Substitutions in a nanobody against a ClpX-type ZB domain-containing protein

The target was a ClpX-type ZB domain-containing protein: MTIRCTFCNKPHTEVGRMVAGPGVHICNECVSLADAIIQEYKDKPAELRLPPWESLGDDQMLDHIPRVAAAIDQVEADLRAWVQELRRRGVTWARIGAALGITRQSAWERFSGEE

The starting nanobody was: QVQLVESGGGLVQAGDSLRLSCAASGLTFSDYSMGWFRQAPGREREFVASITGKDGTAYGTDSVKGRFAISRDNAKNTMYLQMNSLKPEDTAVYYCAASHEKLYGLMWHYWGQGTQVTVSS

Folding the sequences together gives this model.
């Protein structure tokens, strides 16, 4: 399993430091870049109302969506790991469902795959 | 510190050509997508053209397609906009912008001060 920066998609083996959040990670390079960007925006950001794709052609958009899909997969894997550990501890599907705002049956259908 | 400086604007006649330049400093130029935007008085800023850093893939809005060509020279940290067959409706302040490709190249993070292009009929 390779942990990847959610921002730049570099594997943890190619960066110096990673900070974890819920299902997400940010590397030291992206922290530095994000900080620099935030400092530049402080006064008058152009109204960033443009949809992100206004400046992209179809092929560039098609190149982008796999990166978003990979981020979804990483977050989903983390959620499944948390749910699997809860199940190992004997926590019921009813309690897991309540925590997620879904029914017991919906929780079971989504996460029980290999029980 | 990132700086983007546009040049090459001026007053021209309809049908003329101009070439705009954007000199970039304080960044690793090849990591950035570069773009041109324009704003006419009383109007919203609008996208004109962009070019990726990785492979130099260009994209331009329909209204300038076939007339404007964007290019970049990574060795000189400079992006260009060749503007041909200029029309009075191309009159605007033209802005250079940069977007870091690590952050998907979808938000324009740095902006130049702009260069005026005026096309008289």
């Amino acid at each position: 399993m390779t942990i990847r920066c959610t921002f730049c998609n570099k594997p943890h083996t190619e960066v110096g430091r990673m900070v974890a959040g819920p299902g997400v990670h940010i590397c030291n390079e992206c922290v530095s870049l994000a900080d620099a960007i935030i400092q530049e925006y402080k006064d008058k950001p152009a109204e960033l109302r443009l949809p992100p794709w206004e400046s992209l052609g179809d092929d560039q958009m098609l190149d982008h969506i796999p990166r978003v899909a990979a981020a979804i997969d990483q977050v989903e894997a983390d959620l499944r790991a948390w749910v699997q550990e809860l199940r190992r501890r004997g926590v019921t599907w009813a309690r897991i469902g309540a925590a997620l705002g879904i029914t017991r049956q919906s929780a079971w259908e989504r996460f029980s795959g290999e029980e | 510190q990132v700086q983007l400086v546009e040049s090459g604007g001026g007053l021209v006649q309809a049908g003329d050509s101009l070439r705009l330049s954007c000199a970039a400093s304080g960044l690793t130029f090849s990591d950035y997508s570069m773009g041109w935007f324009r704003q006419a008085p009383g109007r919203e800023r609008e996208f004109v053209a962009s070019i990726t850093g990785k492979d130099g893939t260009a994209y331009g809005t329909d209204s300038v397609k076939g007339r404007f060509a964007i290019s970049r020279d990574n060795a000189k940290n400079t992006m260009y906009l060749q503007m041909n067959s200029l029309k009075p409706e191309d009159t605007a302040v033209y802005y250079c912008a940069a977007s870091h490709e690590k952050l998907y190249g979808l938000m324009w993070h740095y902006w130049g001060q702009g260069t005026q292009v005026t096309v008289s009929s």

All structures and outcomes here were computed predictions, and no binding was measured.

The first candidate carried Y59W in CDR2 and H109W in CDR3. Binder Y59 had rested on target S55, L56 and G57, and binder H109 on target I37. The pair was predicted to be about binding-neutral, so the starting nanobody remained the parent sequence. The tryptophans added hydrogen bonds involving target L56 and Y41, perhaps offset by lost packing on S55.

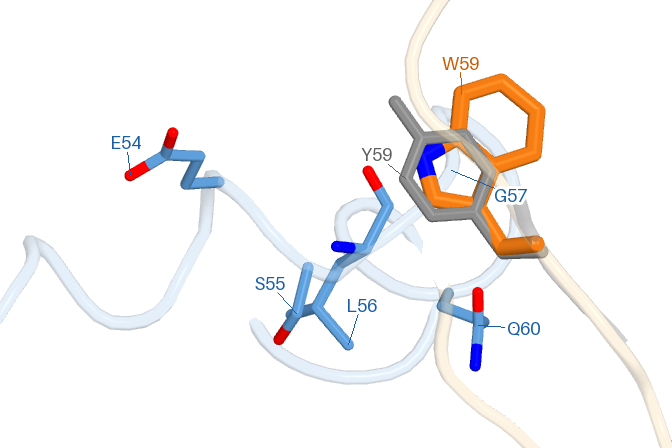
Y59W near target S55, L56 and G57, with the old side chain gray, the new one orange and target residues blue. These views use one predicted model apiece and draw its polar contacts as dashes; some don't hold up in repeat predictions, and the text doesn't count them.

Next came Y104H and L106H in CDR3, where the tyrosine had touched target H64 and the leucine had no steady partner. This binder roughly matched the parent sequence in prediction and was not kept. Binder H106 reached target P52 and L56 while binder H104 only grazed target H64 and R67, possibly an even trade.

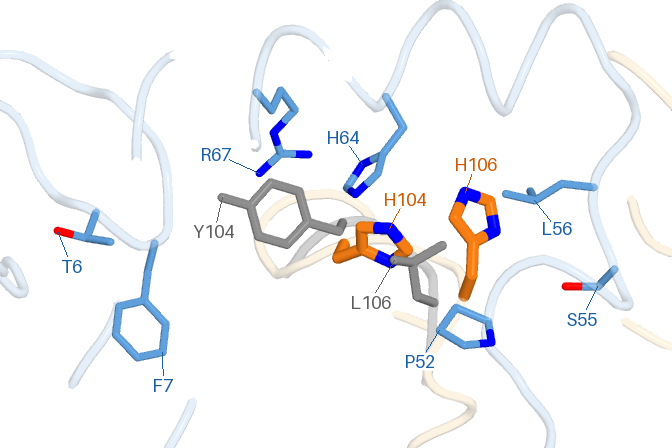
Y104H and L106H near target P52, L56, H64 and R67.

S50G and Y59R changed CDR2, whose serine had hydrogen-bonded to the backbone of target S55 and whose tyrosine had covered target S55 to G57. Modelling suggested this variant would bind less tightly than the parent sequence, and it was dropped. It could not be placed reliably on the target, so contacts offered no explanation.

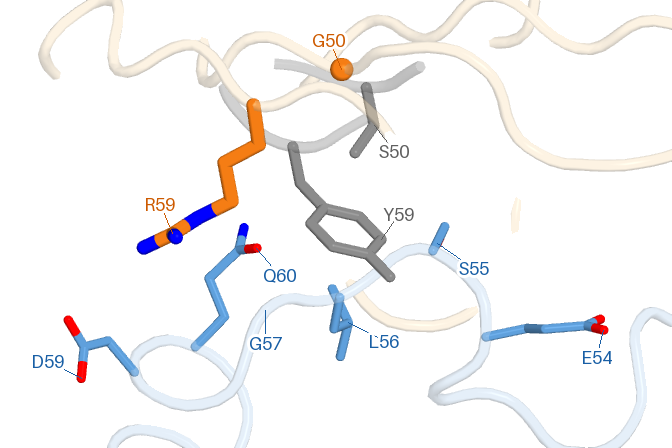
S50G and Y59R near target S55, L56 and G57.

The next candidate carried S33T in CDR1 and M107Q in CDR3, where neither old residue had steadily touched the target. Predicted binding was about as strong as in the parent sequence, which stayed. The new residues found no steady partners either, which probably explained why so little changed.

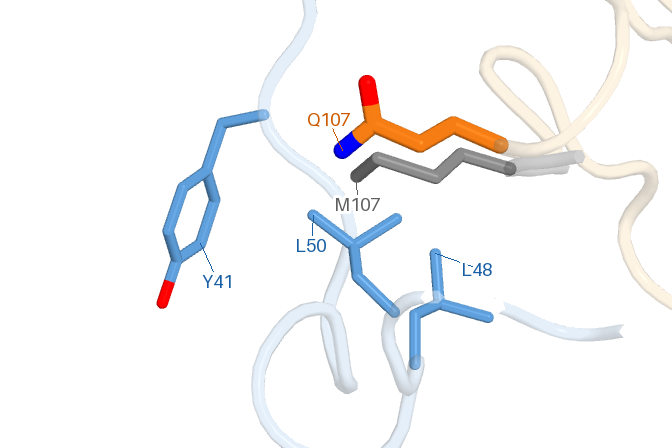
M107Q near target Y41, L48 and L50.

Y59R was then combined with Y104F and L106T. The tyrosines had lain against target S55 to G57 and H64, respectively, while the leucine lacked a steady contact. The three substitutions together were a predicted loss for binding and were not kept. The pose was uncertain, as it had been with S50G and Y59R, casting suspicion on the shared arginine without isolating it.

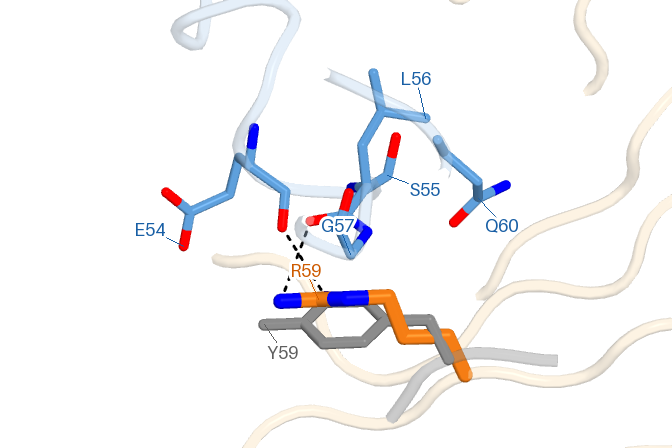
Y59R near target S55, L56 and G57.

K102R, L103F and L106G followed in CDR3. The lysine had touched target C8 near the like-charged K10, binder L103 had touched target F7 and L33, and binder L106 had no steady partner. This binder was predicted to outbind the parent sequence and replaced it. The arginine formed a salt bridge with target E29 and added packing on C30 and L33. The phenylalanine spread across target F7, C30, L33, A34 and I37, and both residues' backbones hydrogen-bonded to target R67. Charge pairing and fuller cover of this hydrophobic patch probably helped, though the glycine might also have eased the loop into place.

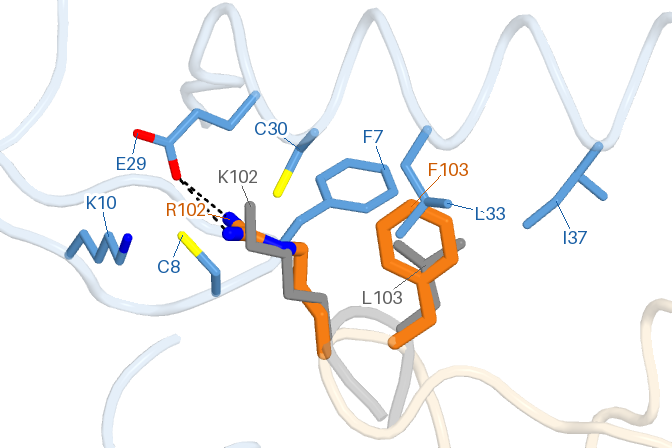
K102R and L103F near target F7, E29, L33 and I37.

F103L, G105P and G106L replaced that broadly packed ring and two glycines that had only brushed the target around P52 and L56. The variant was expected to bind less tightly than the parent sequence and was set aside. Binder P105 and L106 met target P52 and L56, respectively, but binder L103 held only target L33, suggesting that leucine covered the hydrophobic patch poorly.

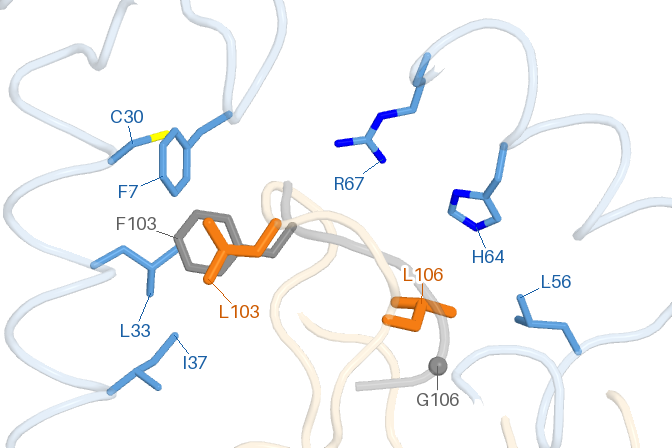
F103L and G106L near target F7, L33, I37 and L56.

G105P was then paired with S33T. The glycine had skimmed target P52, L56 and H64, and the serine had no steady contact. Computed binding was stronger, and this became the parent sequence. The proline settled against target L56 and H64 and may have stiffened CDR3. The threonine still had no partner, making proline the likelier, though unproven, contributor.

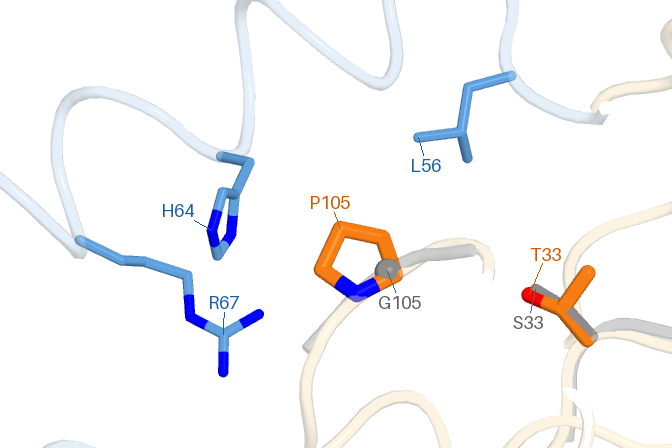
G105P and S33T, with target L56, H64 and R67.

S99K, F103L and Y104G altered CDR3 at a serine without steady contacts, the ring on the hydrophobic patch and the tyrosine on target H64. Together they were a large predicted loss for binding and were discarded. The leucine kept only target F7 and L33, the glycine held nothing, and the lysine hardly reached target S55 and L56. Removing both aromatic rings probably cost too much packing.

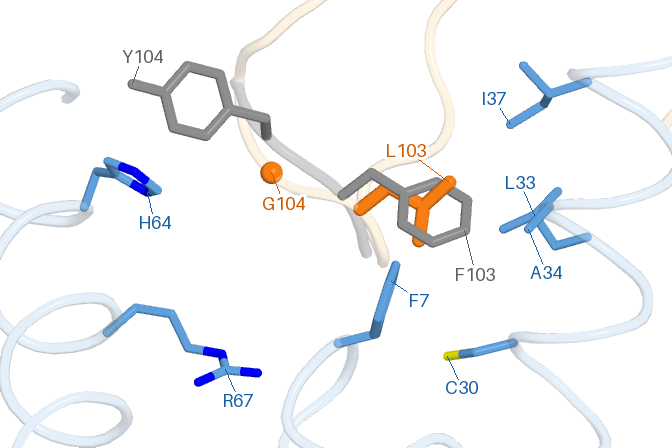
F103L and Y104G near target F7, L33, I37 and H64.

S99H and Y104G changed the same unengaged serine and the tyrosine on target H64. This binder underperformed the parent sequence in prediction and was dropped. The histidine found no partner, and the glycine merely grazed target R67. Binder R102 gained packing on target E29, but binder W108 lost its hydrogen bond to target S55, suggesting that the loop had shifted.

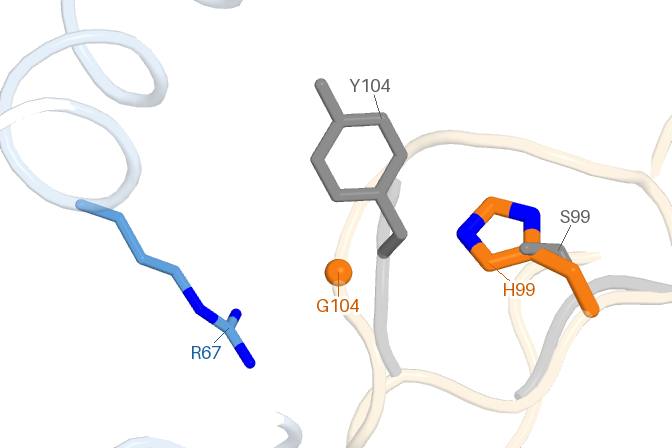
Y104G and S99H, with target R67 and the old binder laid onto the new pose.

F103Y and Y104H put different rings at the positions that had touched the hydrophobic patch and target H64. The variant was expected to bind less tightly than the parent sequence, which stayed. The new tyrosine hydrogen-bonded to the backbone of target C30 and A34, the histidine moved to target P52, and binder R102 lost target C30. Accommodating a hydroxyl may have disturbed neighboring packing.

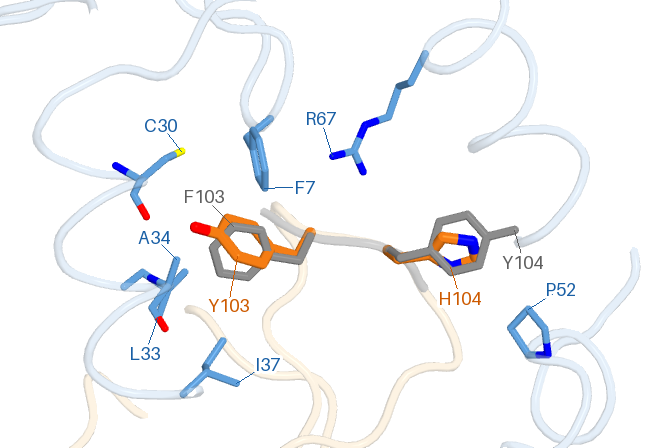
F103Y and Y104H near target C30, A34 and P52.

Y59F and P105G replaced the tyrosine on target S55 to G57 and the proline on target L56 and H64. Modelled binding was weaker than in the parent sequence, so neither was kept. The phenylalanine preserved the tyrosine's contacts, whereas the glycine exchanged packing for a backbone hydrogen bond to target H64. Losing the proline's bulk and rigidity seemed the likelier cause.

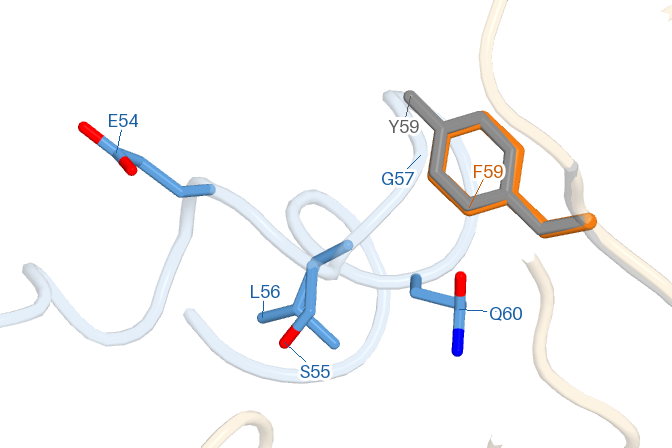
Y59F near target S55, L56 and G57.

S50N and M107I came next. The CDR2 serine by then only brushed target S55 and Q60, and the CDR3 methionine had no steady partner. The pair was a predicted gain for binding and entered the parent sequence. The asparagine hydrogen-bonded to target Q60 and the backbone of S55, while the isoleucine lay against the nonpolar target L48 and P52. Either chemical match could have supplied the gain.

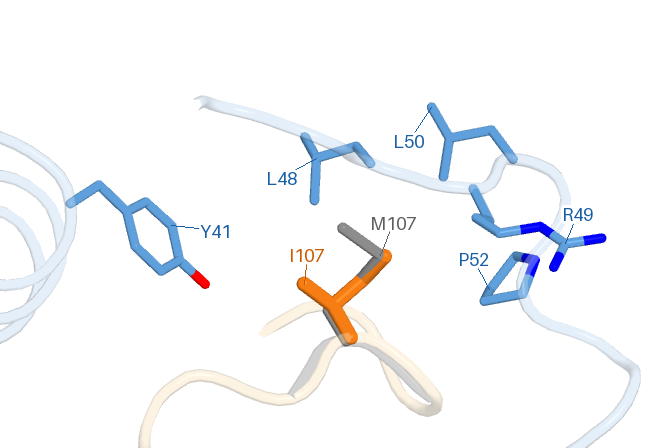
M107I near target L48, L50 and P52.

G106V and W108Q changed a CDR3 glycine that had skimmed target P52, S55 and L56, and a tryptophan that had packed against and hydrogen-bonded to target S55. This binder was predicted to underperform the parent sequence and was dropped. The valine packed more closely, but the glutamine retained only a backbone hydrogen bond to target Y41. The added packing apparently could not replace the indole ring.

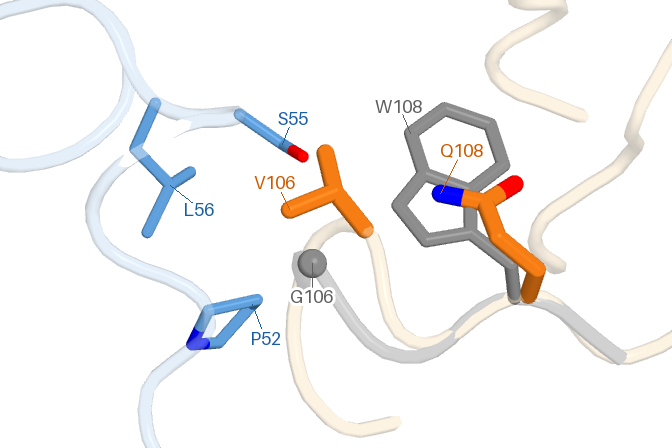
G106V and W108Q near target P52, S55 and L56.

R102W and H109L replaced the arginine paired with target E29 and the histidine on target I37. The variant was expected to bind far less tightly than the parent sequence, which stayed. The tryptophan touched only target C8 and R67. The leucine reached target A36, I37 and E40, while binder Y110 lost target E40. The missing salt bridge and arginine packing plausibly mattered most.

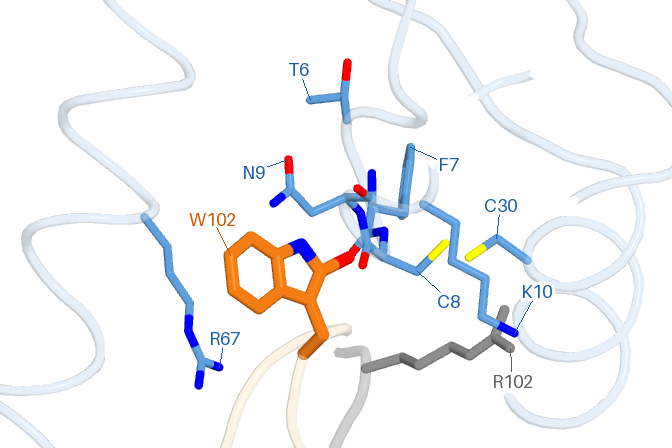
R102W near target C8, K10 and R67.

F103Y and H109R changed the ring on target F7, L33, A34 and I37, and the histidine on target I37. Predicted binding was far weaker than in the parent sequence, and neither was kept. The tyrosine hydrogen-bonded to the backbone of target C30, and the new arginine touched target I37 and Y41. Binder R102, however, lost its salt bridge to target E29 and its packing on C30 and L33, again suggesting that tyrosine unsettled its neighbor.

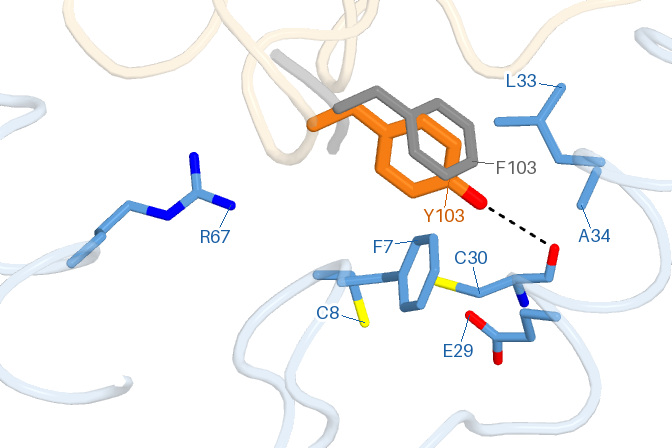
F103Y near target F7, E29, C30 and L33.

The best design carried S33T, S50N, K102R, L103F, G105P, L106G and M107I. It was predicted to bind far better than the start, with moderate confidence in its interface: QVQLVESGGGLVQAGDSLRLSCAASGLTFSDYTMGWFRQAPGREREFVANITGKDGTAYGTDSVKGRFAISRDNAKNTMYLQMNSLKPEDTAVYYCAASHERFYPGIWHYWGQGTQVTVSS

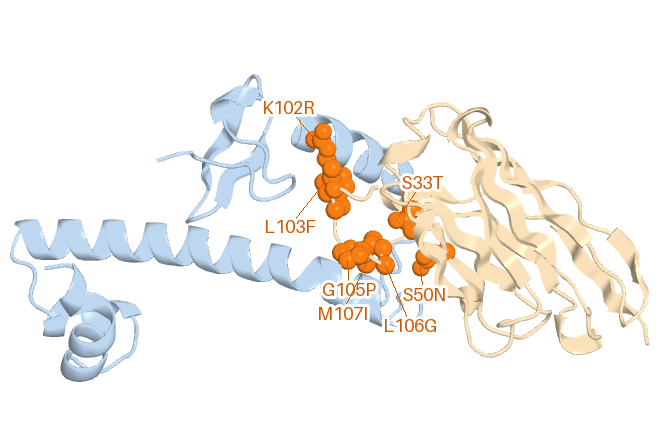
The final complex, with the target pale blue, the binder pale orange and substituted side chains as orange spheres.

The predictions favored an interface led by CDR3, with arginine at 102 for target E29, phenylalanine at 103 for the hydrophobic patch around target L33, proline at 105 followed by glycine, isoleucine at 107 for target L48 and P52, and tryptophan at 108 for target S55. In CDR2 they favored a hydrogen-bonding asparagine at 50 and an aromatic ring at 59. They disfavored candidates with arginine at 59, tryptophan at 102, leucine or tyrosine at 103, glycine at 104 or glutamine at 108, although none of these substitutions was tested alone.